Designing a minibinder against Cas2

The target is Cas2, a CRISPR-associated endoribonuclease from Microvenator marinus. The site is mainly a face of beta strands, with adjoining loops and one helical residue.

Target sequence: MMRIGINRIIITYDICDDSRRTDIFECLKGFGEHIQYSVFCVELNEISMTRLQAKLAELIQHDEDQVLFFDLGPVQGRGSNAVTAIGKPFKAGTRRAFVL

The starting binder is a helical protein of 78 residues: QEIEYSENEMKVIRFIASHFKKNGLDELVDFFEHMENEEDEEKEEKLLKKLYNSGSKIHLTLFIILIYIKKEKLKRLQ

Structure prediction before any mutation:
């Protein structure tokens, strides 16, 4: 059986119509948490993400509205403190933090 | 203290930071870089208000994403 991972994805939207914007907000409330303004965070597997995208596609006006998806990758809390270092600590042997 | 970001997180951070720098919004990148804890909340709120009042929804949402990523990492560093 294939394992279905859970990713953390940030969703932002710019919806031209007030009624459609409300519909998008209510749809996203069913899948994840509102962060601020038009920004949501969802933690979904591939199947649920596909379902969400289908619902959003039905709600938007494709030539006016925009929905962006920022995939942050597998949920780190899924294996809460699951990043284990063998040998070197995280700070010494891992990818460099990119702080501009 | 050095924060470890995943490959996906780094790609998102780089995308947003590059966009801000190209648009003369280096102040937002500077805040992200020096943000250490929730003591920076007052400055964060001022920046959010400035972005909201600027009328640029994209810059506001990108800033929220950028800050969210770092806040989640800071929670884990405790």

Binder helices 1 and 4 lie against a hydrophobic patch formed by the target's Ile10, Val39, Phe70 and Leu72, while helices 3 and 4 meet its Tyr37. The target's Thr12, Arg8, Asp14 and Arg21 add polarity and charge. All structures and binding changes here are computed predictions, not measurements. Every mutation is in the binder, and each variant is compared with the parent sequence, the best design up to that point.

Thr61→Asn gives a much higher predicted affinity and is carried forward. Both side chains, on helix 4, pack against the target's Thr12 and Val39, and the variant loses a salt bridge between binder Lys57 and target Asp14. Asparagine's unbranched beta carbon and longer polar reach may fit here better, but the contacts alone do not explain the gain.

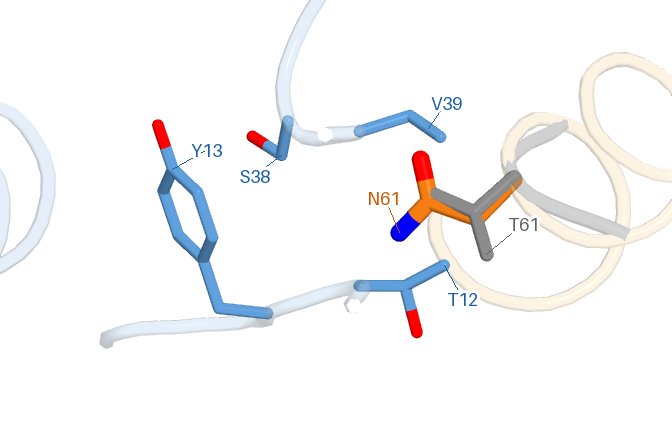
Thr61→Asn near target Thr12, Tyr13, Ser38 and Val39, with the old side chain overlaid in gray, the new one in orange and target residues in blue. In every panel, a dashed line is a polar contact in that particular model; a bond that most other predictions lack is treated as absent in the text.

Leu25→Gly leaves predicted affinity about the same, so the parent sequence stays. This loop position has no steady contact with the target in either form, which is probably why removing its side chain matters little.

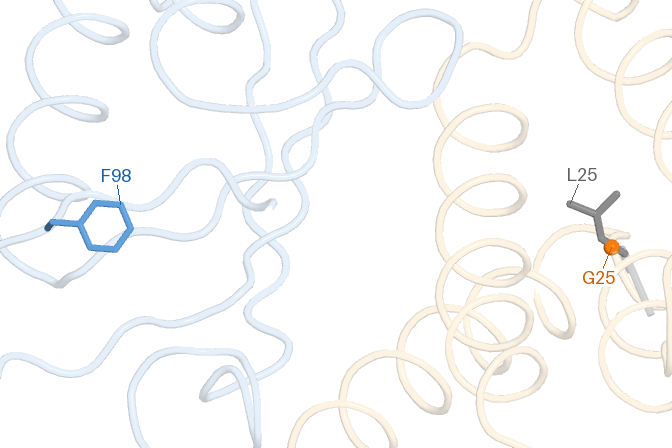
Leu25→Gly, shown with target Phe98.

With Ile65→Thr, predicted affinity is lower, and the mutation is dropped. Isoleucine on helix 4 packs against the target's Ile10, Thr12 and Phe70; threonine keeps only Ile10 and Phe70. The pose shifts, and binder Asn61 gains a hydrogen bond to the backbone of target Tyr13. The likely cost, despite that bond, is a hydroxyl group placed between two hydrophobic side chains.

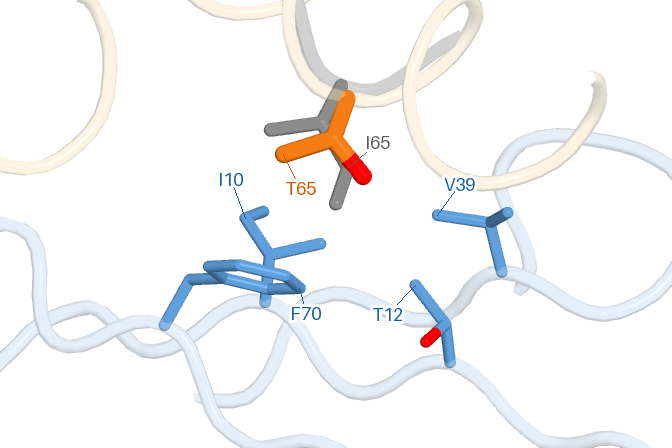
Ile65→Thr among target Ile10, Thr12, Val39 and Phe70.

Glu9→Arg makes no real difference to predicted affinity and is not kept. Both residues, on helix 1, pack against target Leu72. Arginine adds a hydrogen bond to that leucine's backbone but brings positive charge close to target Arg8, and the two effects may cancel.

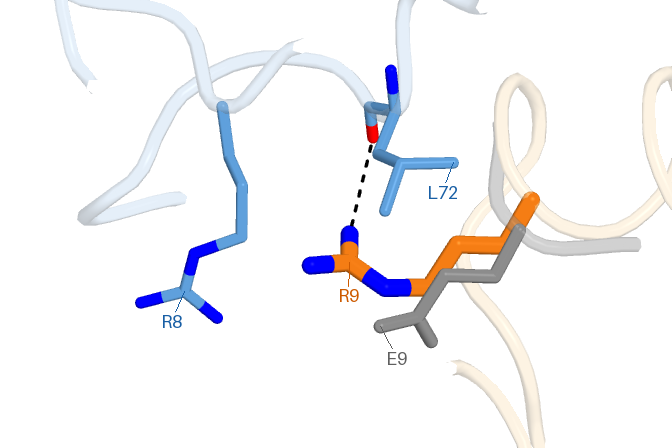
Glu9→Arg beside target Arg8 and Leu72.

For Phe15→Thr, predicted affinity is essentially unchanged, and the parent sequence stands. The phenylalanine on helix 1 packs against target Phe70, whereas threonine makes no steady contact and the pose shifts. The aromatic pairing seems dispensable, perhaps because other binder residues also cover Phe70.

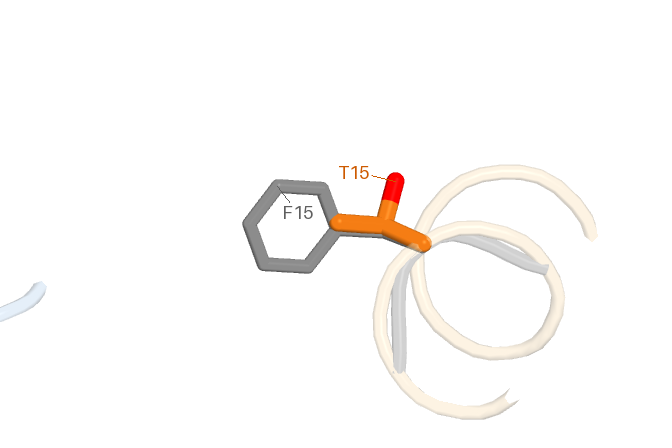
Phe15→Thr, with the old binder overlaid on the new pose and no target residue near enough to draw.

Ile65→Val gives a higher predicted affinity and joins Asn61 in the parent sequence. Like threonine, valine keeps the target's Ile10 and Phe70 and lets go of Thr12; again the pose shifts and binder Asn61 bonds to the backbone of target Tyr13. Valine and threonine have nearly the same shape, but valine has a methyl in place of the hydroxyl. Their opposite outcomes suggest that a smaller side chain helps the binder settle, provided it stays nonpolar.

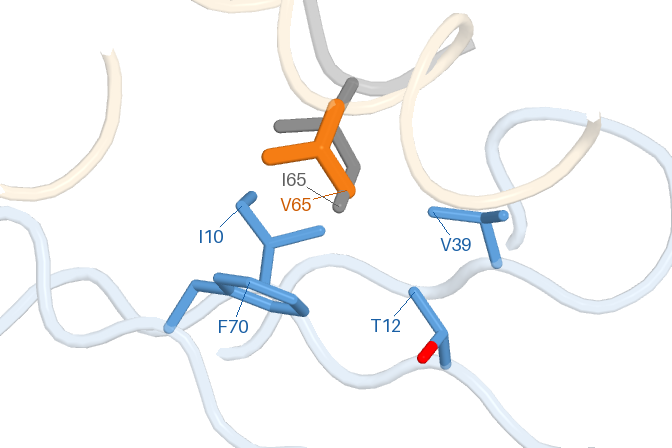
Ile65→Val among target Ile10, Thr12, Val39 and Phe70.

Asn61→Thr makes predicted affinity much lower, so asparagine stays. Threonine still packs against the target's Thr12 and Val39, but the hydrogen bond to the Tyr13 backbone disappears. The salt bridge from binder Lys57 to target Asp14 returns without making up the loss. Asparagine is thus strongly preferred with either isoleucine or valine at position 65. The hydrogen bond probably contributes, but cannot be the whole reason, since the original gain appears without it.

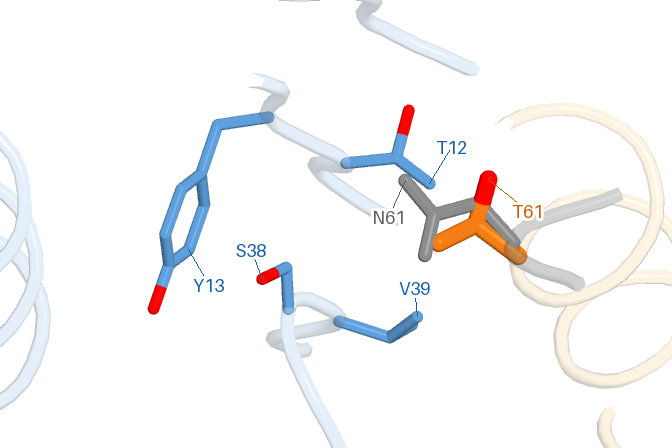
Asn61→Thr near target Thr12, Tyr13, Ser38 and Val39.

Predicted affinity holds steady with Asp40→His, which is set aside. The pose shifts, but neither residue at this helix 3 position makes steady contact with the target, so the lost negative charge has no evident partner to miss.

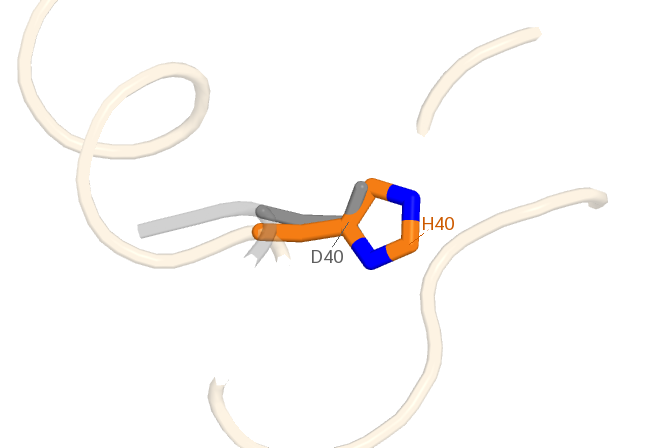
Asp40→His, with no target residue within drawing distance.

Lys57→Arg yields about the same predicted affinity, and lysine is retained. On helix 4, lysine rests against target Asp14 and lies near the like charge of target Arg21. Arginine does both and also forms a salt bridge with Asp14. The nearby positive charge may limit what that bridge is worth.

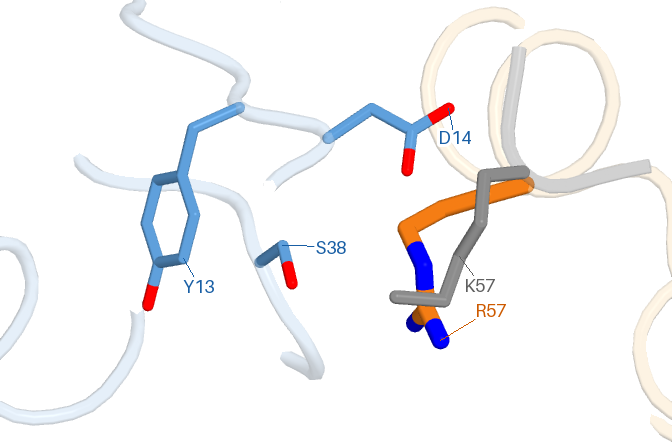
Lys57→Arg near target Tyr13, Asp14 and Ser38.

After Leu48→Ile, predicted affinity is little changed, and the parent sequence remains. Leucine on helix 3 only grazes target Gln36, while isoleucine packs against target Tyr37. Binder Tyr52, Leu60 and Ile64 already meet that ring, so another neighbor may add little.

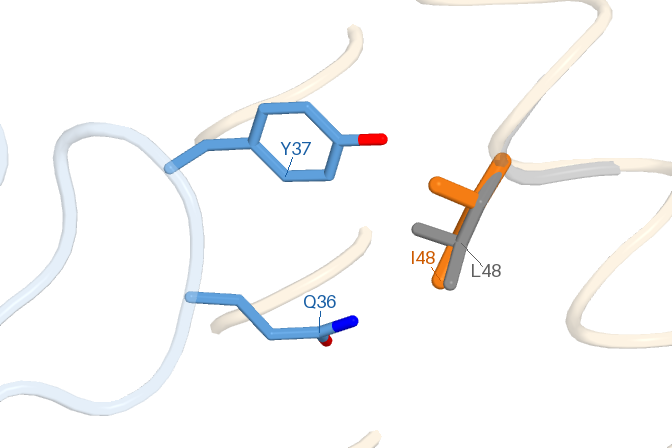
Leu48→Ile beside target Gln36 and Tyr37.

Glu4→Val has no appreciable effect on predicted affinity and is not adopted. It trades a charged side chain for a hydrophobic one in a loop near the binder's N-terminus, where neither engages the target consistently.

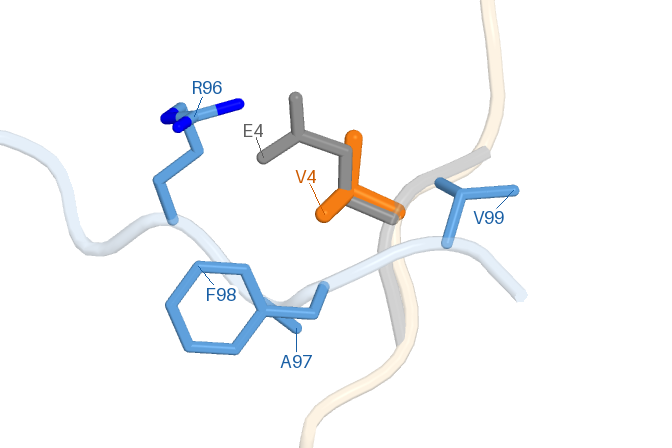
Glu4→Val, with the old binder overlaid on the new pose, near target Arg96, Ala97, Phe98 and Val99.

Tyr52→Met leaves predicted affinity level, so tyrosine stays. Both residues pack from helix 3 against target Tyr37. A flexible nonpolar chain apparently covers this ring about as well as another aromatic ring does.

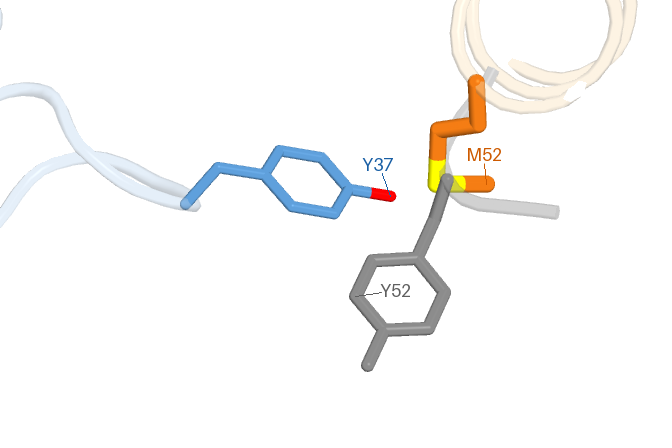
Tyr52→Met against target Tyr37.

With Arg76→Ile, predicted affinity is again about the same, and the mutation is left out. Arginine, near the end of helix 4, sits close to target Arg8. Isoleucine removes that pairing of like charges and just brushes target Gln76, so any repulsion here seems weak.

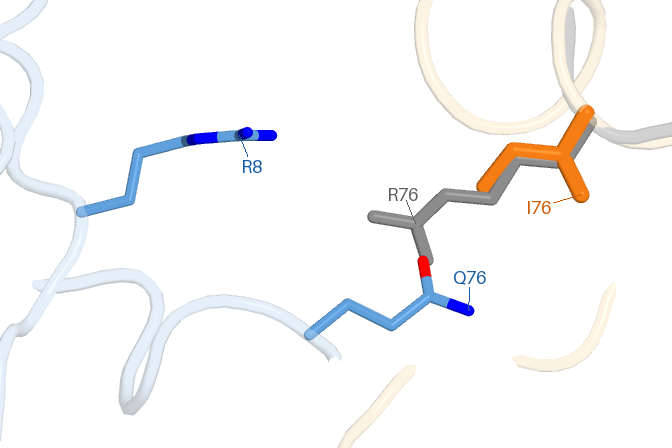
Arg76→Ile near target Arg8 and Gln76.

Tyr52→Gln brings no clear change in predicted affinity and is not carried forward. Glutamine keeps the packing against target Tyr37 and adds a hydrogen bond to it. Elsewhere, a salt bridge that the parent sequence makes between binder Glu72 and target Arg8 is lost. These may offset each other, though the methionine result also suggests that position 52 is simply tolerant.

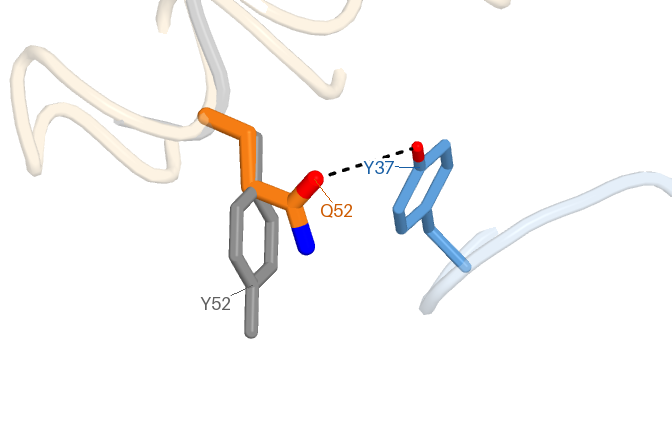
Tyr52→Gln beside target Tyr37, with the old binder overlaid on the new pose.

Predicted affinity for Tyr68→Phe roughly matches that of the parent sequence, which is kept. Tyrosine on helix 4 packs against the target's Arg8, Ile10, Ile35 and Leu72. Phenylalanine holds Ile10 and Ile35, exchanges the other two for Cys41, and the bridge from binder Glu72 to target Arg8 is again lost. The hydroxyl appears unnecessary, plausibly because either ring can cover the two isoleucines.

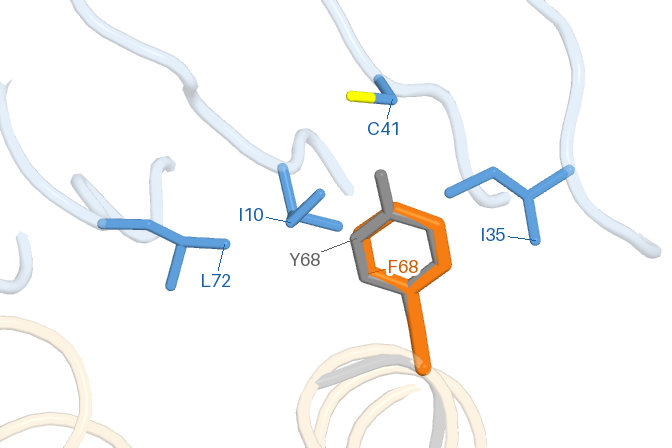
Tyr68→Phe among target Ile10, Ile35, Cys41 and Leu72.

Ile64→Val barely moves predicted affinity, and isoleucine is retained. Isoleucine on helix 4 packs against the target's Gln36, Tyr37 and Val39. The shorter valine gives up only Gln36, suggesting that this contact contributes little.

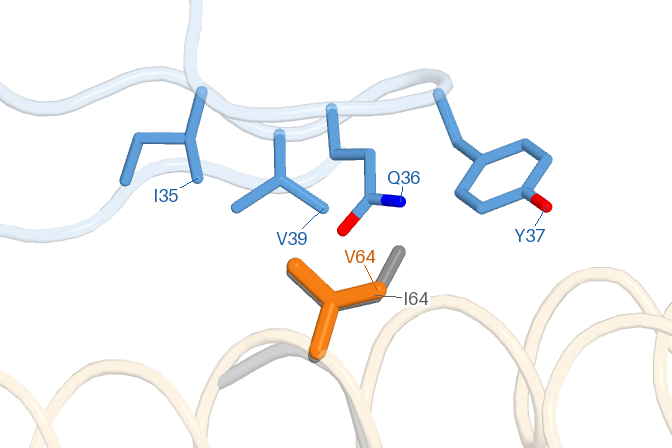
Ile64→Val near target Ile35, Gln36, Tyr37 and Val39.

Arg76→Lys gives a similar predicted affinity and is not kept. Lysine preserves the positive charge but no longer sits close to target Arg8, and it lightly touches target Gln76. As with isoleucine, relieving the like-charge contact brings no evident benefit.

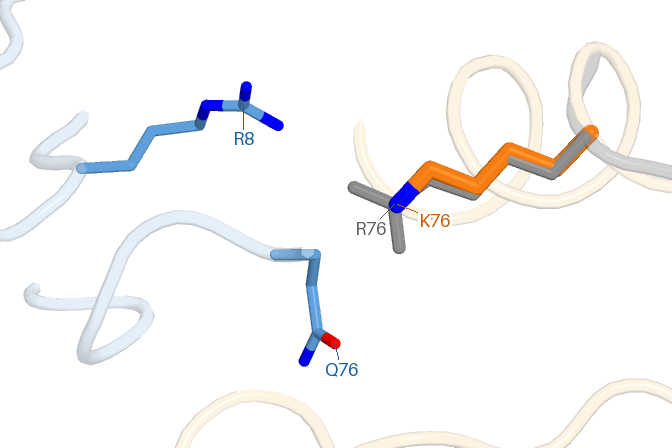
Arg76→Lys near target Arg8 and Gln76.

The best design overall carries Thr61→Asn + Ile65→Val. Its predicted affinity is much higher than the starting binder's, and its interface is modelled with confidence.

Final sequence: QEIEYSENEMKVIRFIASHFKKNGLDELVDFFEHMENEEDEEKEEKLLKKLYNSGSKIHLNLFIVLIYIKKEKLKRLQ

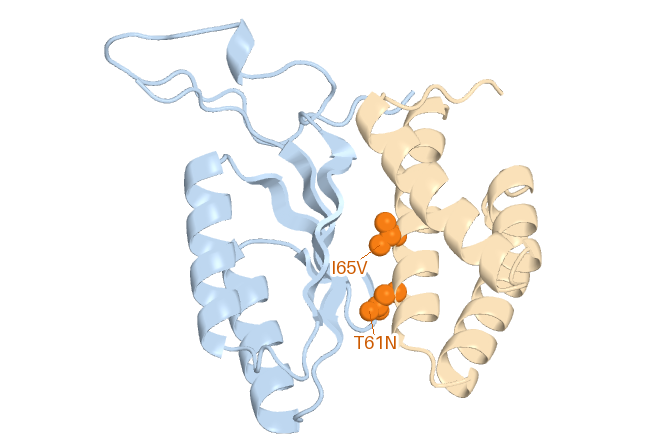
The final complex, with the target in pale blue, the binder in pale orange and the side chains that differ from the start as orange spheres.

For this target, the predictions favor a helix lying across the strands with a polar and a nonpolar residue one turn apart. Binder position 61 prefers asparagine, which packs against the target's Thr12 and Val39 and can bond to the Tyr13 backbone. Position 65 prefers a small hydrophobic side chain, valine, against the target's Ile10 and Phe70.

Around this pair, either tyrosine or phenylalanine serves at binder position 68, over the target's Ile10 and Ile35, and either isoleucine or valine at 64, against its Tyr37 and Val39. Binder Val12, Ile16, Leu62 and Ile69 cover the target's Phe70 and Leu72, and binder Leu60 meets its Tyr37, though their importance is untested. Position 52 accepts aromatic, aliphatic or amide side chains.

The predictions argue against threonine at both 61 and 65. They offer little reward for the charge changes tried near the target's Arg8 and Asp14, and do not favor giving up Asn61 to recover a salt bridge.